# Reshaping a nanobody against the Veg protein

The target is the Veg protein from Clostridium.

Target sequence: MELNKTIATIKKDIQNHLGEKVTLKANGGRKKILVNDGVIESVHPSIFVVRLENDTQRTVTYSYSDVLTKTVLLYYPV

Starting nanobody, numbered sequentially rather than by an antibody scheme: EVQLVESGGGLVQAGGSLRLSCVASGIISSDSRLAWYRQPPGNERDWVATINSNGIFYADSVKGRFTVSRDNAKNTLYLQMNSLEPEDTATYYCWDRDNKIWGQGTLVTVSS

Backbone model:
């Protein structure tokens, strides 16, 4: 089975970008796309935390499963 | 053309310390996105630490033992490694994320 391998790959990729800028695009329902820019602040066993650029007092949290299922898409600036 | 050259590796006993250097041919600044990786013998290259404009970040396995610093006047990135364990044995590489350039590596061997 390759599903666990895919989760592990997603986690390693996010860990490799710790402290880097990221754009998060998530489906907000009703044809709404939620876009957030931030910095990957921490990596945990099942989730990661992004601190928002436009409101640094706030963070958003997603699971690696959210990335696997494309519930949230990550874009790293070049 | 940017190049990175690591040095400072060697043989050290467990509990010992080493400082690795990575000299860049280009200019290093507070905005540079630089990292240390290591490749244990027979294994994949693993992330060790990152320094960028947002701070300094460490892998859990080295946190509290390794310290990254930068000397912009010398275009040099450092990795201070304390309390070394046999599991730290690896070839250590620096990585410039902006230019996508790896150094050639420096071998660290930690004996028990």
């Amino acid at each position: 089975m390759e599903l666990n391998k895919t989760i592990a790959t997603i986690k390693k990729d996010i860990q490799n970008h710790l402290g880097e800028k990221v754009t998060l695009k998530a489906n907000g329902g009703r044809k709404k796309i939620l876009v957030n820019d931030g910095v990957i602040e921490s990596v945990h066993p099942s989730i990661f935390v992004v601190r928002l650029e436009n409101d640094t007092q706030r963070t958003v949290t997603y699971s690696y499963s959210d990335v696997l299922t494309k519930t949230v898409l990550l874009y790293y600036p070049v | 053309e940017v190049q990175l050259v690591e040095s400072g590796g060697g043989l050290v006993q467990a509990g010992g310390s080493l400082r690795l250097s990575c000299v860049a041919s280009g200019i290093i600044s507070s905005d540079s996105r630089l990292a240390w990786y290591r490749q244990p013998p027979g294994n994949e290259r693993d992330w060790v630490a990152t320094i960028n404009s947002n701070g300094i970040f460490y892998a859990d396995s080295v946190k509290g033992r390794f310290t990254v610093s930068r000397d912009n006047a010398k275009n040099t990135l450092y990795l201070q490694m304390n309390s070394l364990e046999p599991e730290d044995t690896a070839t250590y590489y620096c990585w410039d994320r902006d230019n996508k350039i790896w150094g050639q590596g420096t071998l660290v061997t930690v004996s028990s």

All structures and binding effects described here are predicted by computer, and none has been measured.

## Design 1: N54Y

Suppose the binder carries N54Y in its CDR2 loop. Does it become a poorer binder?

Prediction: Yes, a poorer one. A large aromatic ring replaces a small amide, but neither version docks convincingly, so contacts cannot explain the drop. The starting design remains the running best.

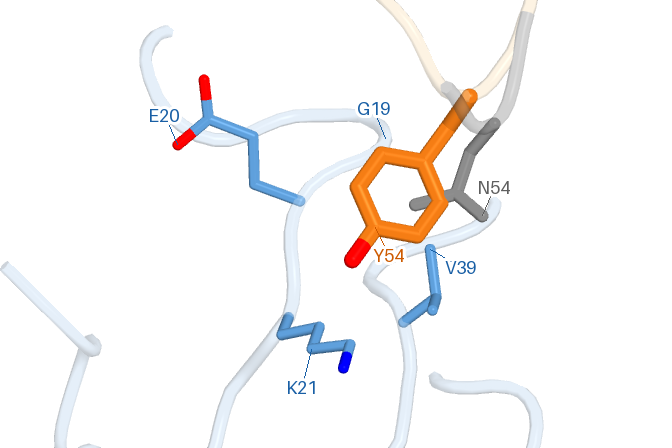
N54Y with target Gly19, Glu20, Lys21 and Val39, showing the old side chain in gray, the new one in orange and target residues in blue. Dashes in these pictures mark polar contacts in a single prediction; some don't hold up in repeat predictions, and the text doesn't count them.

## Design 2: N54H

Could N54H, at the same position, boost affinity?

Prediction: No, it likely reduces binding. Histidine offers a smaller, more polar ring than tyrosine, yet the binder's placement stays uncertain. Perhaps rings suit this position poorly, and Asn54 stays.

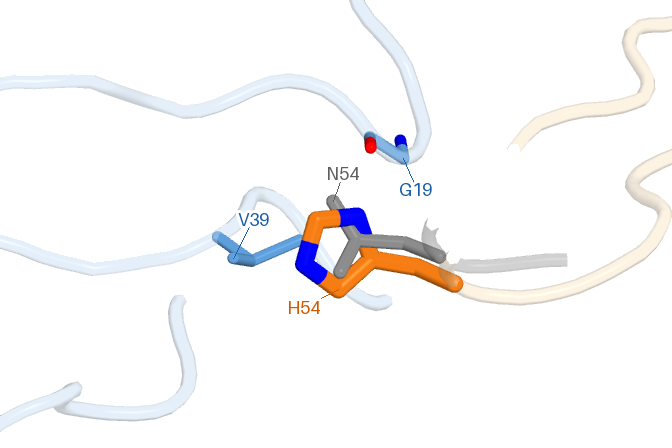
N54H with target Gly19 and Val39.

## Design 3: N52T

Is the CDR2 substitution N52T worth pursuing?

Prediction: No, it is expected to bind worse. Threonine trades the amide for a hydroxyl on a branched side chain. Without a reliable complex before or after, the cause remains open.

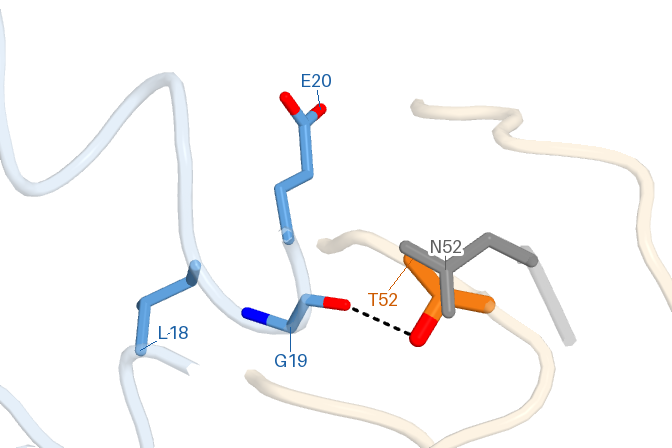
N52T beside target Leu18, Gly19 and Glu20.

## Design 4: F57E

Should we expect F57E, also in CDR2, to enhance or reduce affinity?

Prediction: It should reduce it. A negative charge replaces a hydrophobic ring, and the binder still finds no convincing site. Phe57 is kept.

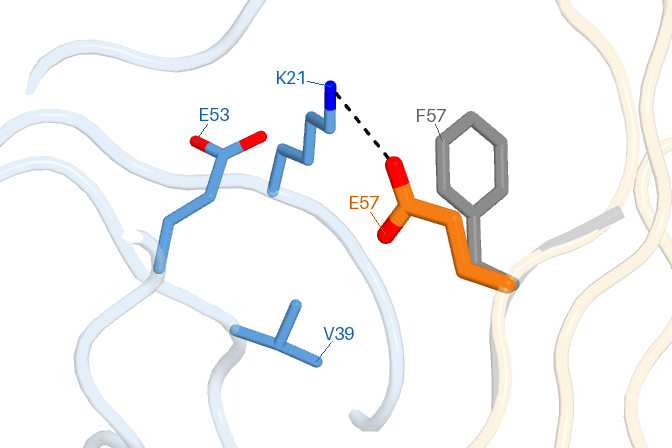
F57E with target Lys21, Val39 and Glu53.

## Design 5: N52Y

Suppose we return to position 52 with N52Y. Does binding suffer?

Prediction: Yes, it likely does. Again there is no trustworthy pose to inspect. Since both small threonine and bulky tyrosine fall short, the amide of Asn52 may itself matter.

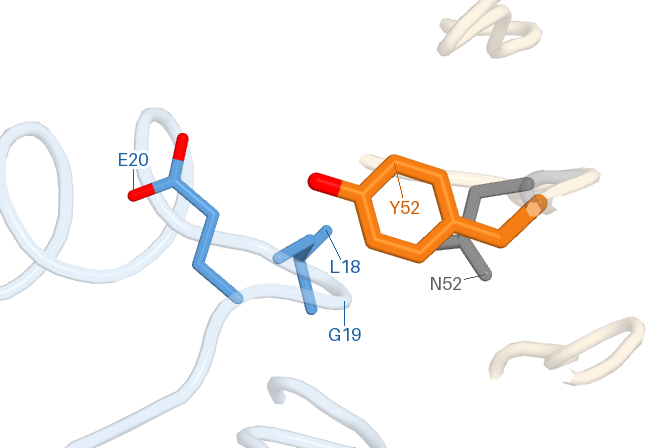
N52Y alongside target Leu18, Gly19 and Glu20.

## Design 6: R33N

Could R33N, in CDR1, strengthen binding?

Prediction: No, it likely weakens it. Asparagine can still form hydrogen bonds but lacks arginine's reach and positive charge. The docking is too uncertain to tell which loss counts.

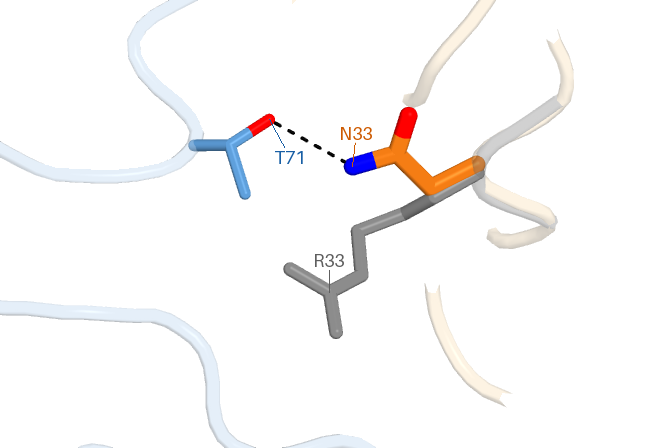
R33N with target Thr71.

## Design 7: R33I

Is R33I worth pursuing for binding?

Prediction: No, it is modelled to bind worse. Hydrophobic isoleucine also leaves the pose unresolved. Both replacements remove a long, charged side chain, which may be their shared cost. The starting design is still the running best.

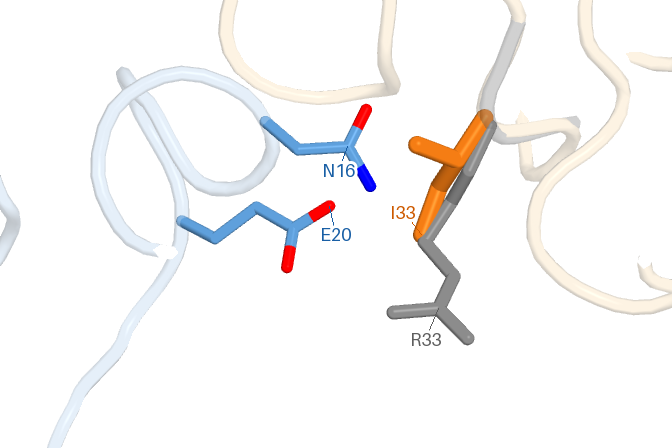
R33I with target Asn16 and Glu20.

## Design 8: R97N

Is R97N, in CDR3, expected to enhance or reduce affinity?

Prediction: It should enhance it greatly. With Arg97 the binder has no dependable pose, but now it settles against a target helix, where its Asn97 hydrogen-bonds to target Asp13 and rests against target Asn16.

Arginine might seem the natural partner for an aspartate. A plausible reading is that this spot has room for a short amide but not for a long side chain. R97N is carried forward as the running best.

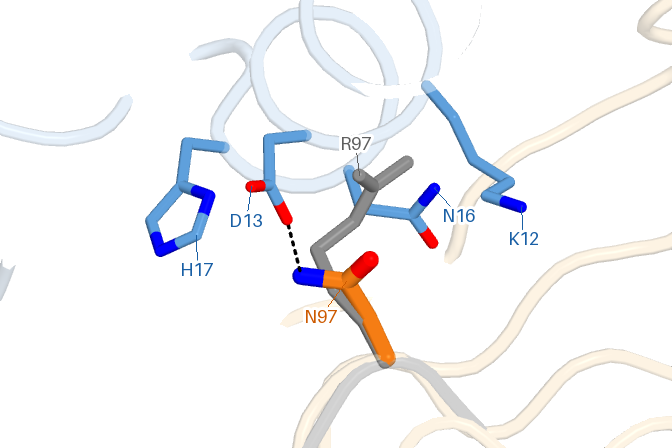
R97N with target Lys12, Asp13, Asn16 and His17.

## Design 9: F57I

Suppose F57I is added to the running best. Is the result a poorer binder?

Prediction: Yes, a far poorer one. Binder Phe57 lies against target Leu18 and Gly19, and with isoleucine the defined pose disappears. Glycine leaves the backbone exposed, and a flat ring probably covers that surface better than a branched chain does.

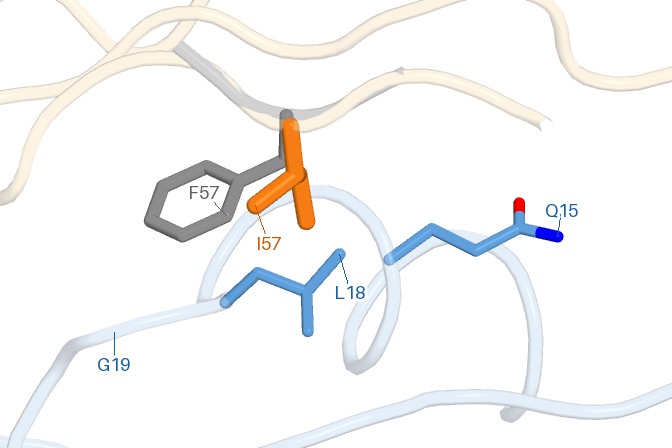
F57I with target Gln15, Leu18 and Gly19.

## Design 10: T50H

Could T50H, in CDR2, boost affinity?

Prediction: No, it likely cuts binding sharply. Binder Thr50 hydrogen-bonds to the backbone of target Gln15 and nestles against Gln15 and Asn16. With histidine the binder no longer docks reliably, perhaps because the ring is too large for so close an approach.

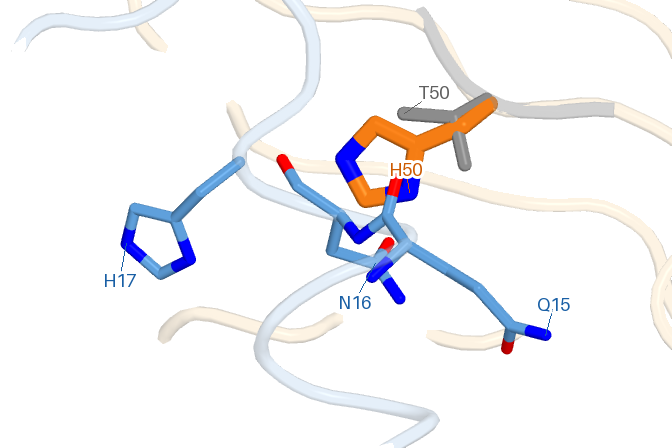
T50H beside target Gln15, Asn16 and His17.

## Design 11: F57L

Is F57L a variant worth pursuing?

Prediction: No, it should bind far worse. Leucine replaces the ring that covers target Leu18 and Gly19, and the pose becomes uncertain. Glutamate, isoleucine and leucine all lose here, suggesting a need for aromatic shape as well as hydrophobicity.

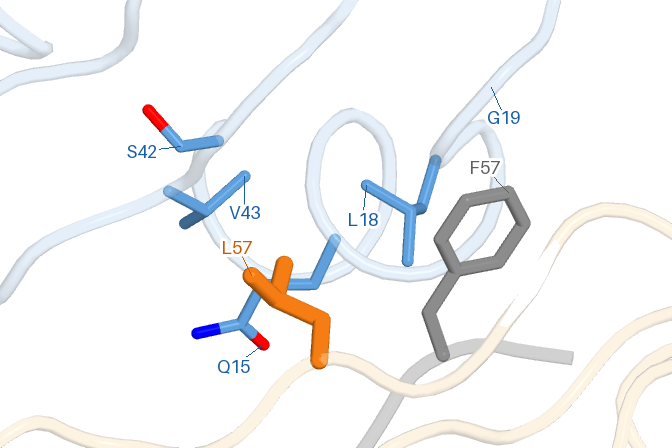
F57L with target Gln15, Leu18, Gly19, Ser42 and Val43.

## Design 12: N52Q

Would you expect N52Q to raise or lower affinity?

Prediction: It should lower it substantially. Binder Asn52 hydrogen-bonds to the backbone of target Asn16 and Leu18 and leans on Glu20. Glutamine keeps the amide, yet no clear pose survives. Backbone partners cannot easily move, so one extra methylene may spoil the geometry. Together with the threonine and tyrosine results, this points to an amide at just the right reach.

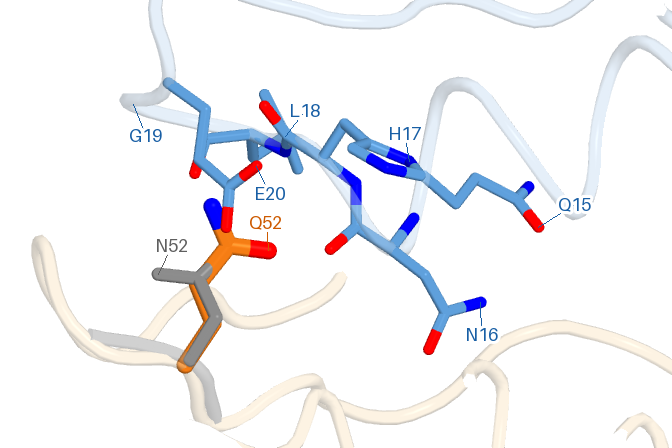
N52Q with the target stretch from Gln15 to Glu20.

## Design 13: S53R

Suppose CDR2 carries S53R. Does the nanobody become a poorer binder?

Prediction: No, a better one. Binder Ser53 only grazes target Glu20, and Arg53 makes no lasting contact, so direct contacts do not explain the gain. Longer-range attraction to that glutamate is possible but speculative. The running best becomes S53R+R97N.

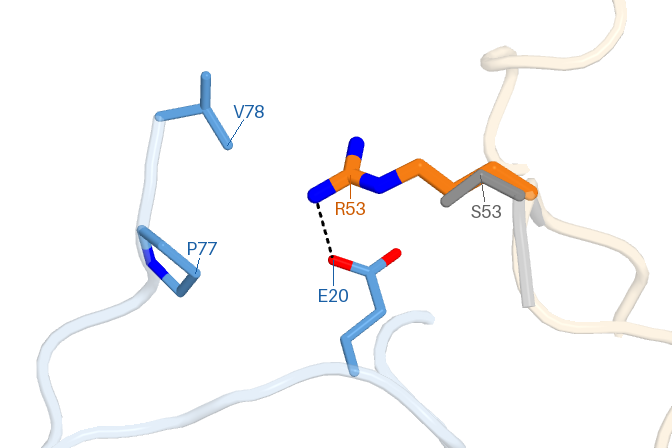
S53R with target Glu20, Pro77 and Val78.

## Design 14: T50E

Could T50E tighten binding?

Prediction: No, it likely weakens it greatly. Binder Thr50 fits against target Gln15 and Asn16 and bonds to the Gln15 backbone, whereas glutamate leaves no credible pose. Like histidine, it is larger than threonine, so crowding could explain both results. Burying a charge may add to the cost.

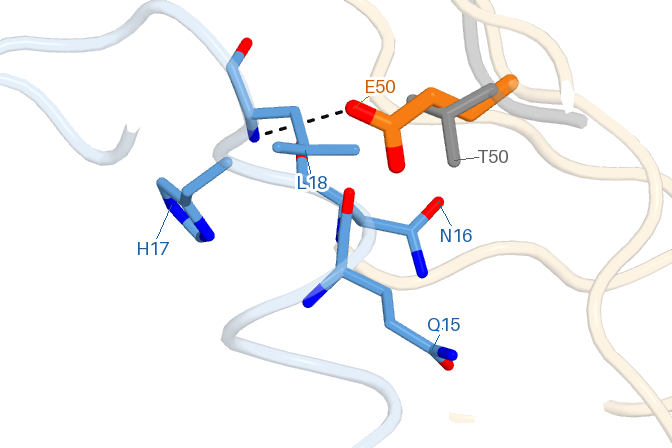
T50E with target Gln15, Asn16, His17 and Leu18.

## Design 15: A35T

Is A35T, in CDR1, worth taking further?

Prediction: No, it is expected to bind much worse. Binder Ala35 just brushes target Asn16, and Thr35 gains a hydrogen bond to it. However, the bond between binder Asn97 and target Asp13 is lost. The added bulk may nudge the helix away from CDR3, so a new bond must be weighed against changes elsewhere. Ala35 stays.

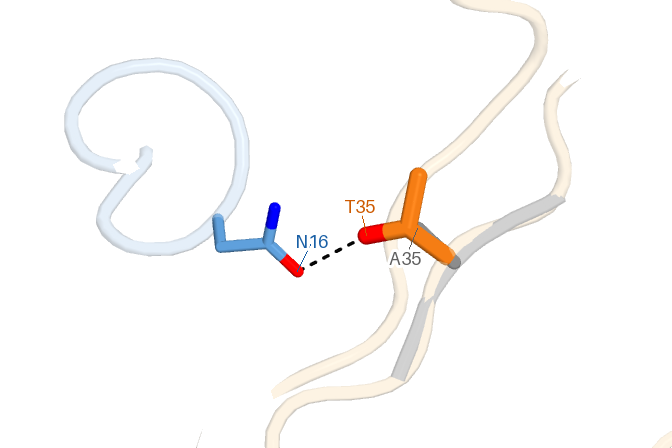
A35T beside target Asn16.

## Design 16: W95D

Is W95D, in CDR3, expected to enhance or reduce affinity?

Prediction: It should reduce it markedly. Binder Trp95 presses against target Lys12. Asp95 forms a salt bridge with that lysine instead, but binder Lys100 loses its salt bridge to target Asp13. The new charge pair apparently cannot repay the loss of both that bridge and the broad tryptophan surface. Trp95 is kept.

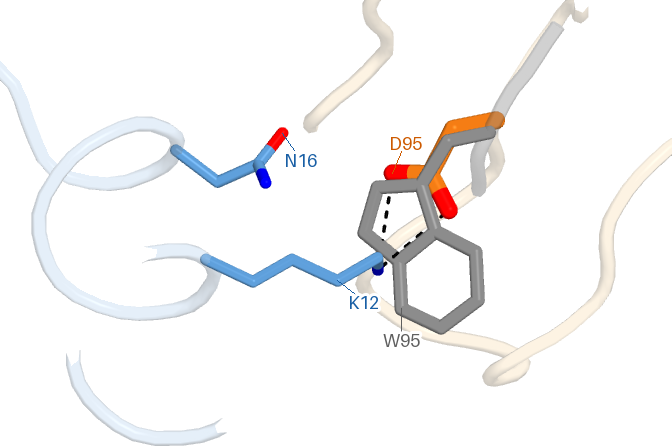
W95D with target Lys12 and Asn16.

## What this target wants from a binder

The best design overall is S53R+R97N. It is predicted to bind far better than the start, with moderate confidence in its modelled interface.

Final sequence: EVQLVESGGGLVQAGGSLRLSCVASGIISSDSRLAWYRQPPGNERDWVATINRNGIFYADSVKGRFTVSRDNAKNTLYLQMNSLEPEDTATYYCWDNDNKIWGQGTLVTVSS

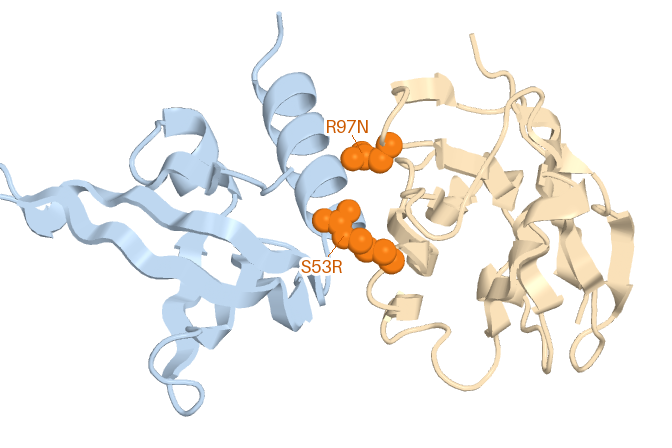
The whole final complex, with the target pale blue, the binder pale orange and the side chains changed by S53R+R97N as orange spheres.

The predictions favor compact polar side chains against the target's helix and the backbone just beyond it. Binder Asn97 bonds to target Asp13, while binder Thr50 and Asn52 bond to the target backbone at Gln15, Asn16 and Leu18.

They also favor aromatic surfaces around those bonds. Binder Phe57 covers target Leu18 and Gly19, and binder Trp95 lies against target Lys12. Framework residues, untested by substitution, join in: Tyr37 and Trp102 meet target Lys12, Tyr37 bonds to target Gln15 and Asn16, and Trp47 contacts target Gln15, Leu18 and Val43.

Positive charges complete the modelled interface, with binder Arg33 pairing with target Glu20 and bonding to His17, and binder Lys100 pairing with target Asp13. Arginine is also favored at position 53, though it has no steady partner.

The predictions argue against arginine at binder position 97, larger side chains at 35 or 50, and rings at 54, where asparagine sits against target Gly19 and Glu20. They also discourage giving up Arg33, Asn52 or the aromatic rings at 57 and 95, even for a substitution that looks conservative or offers a new bond.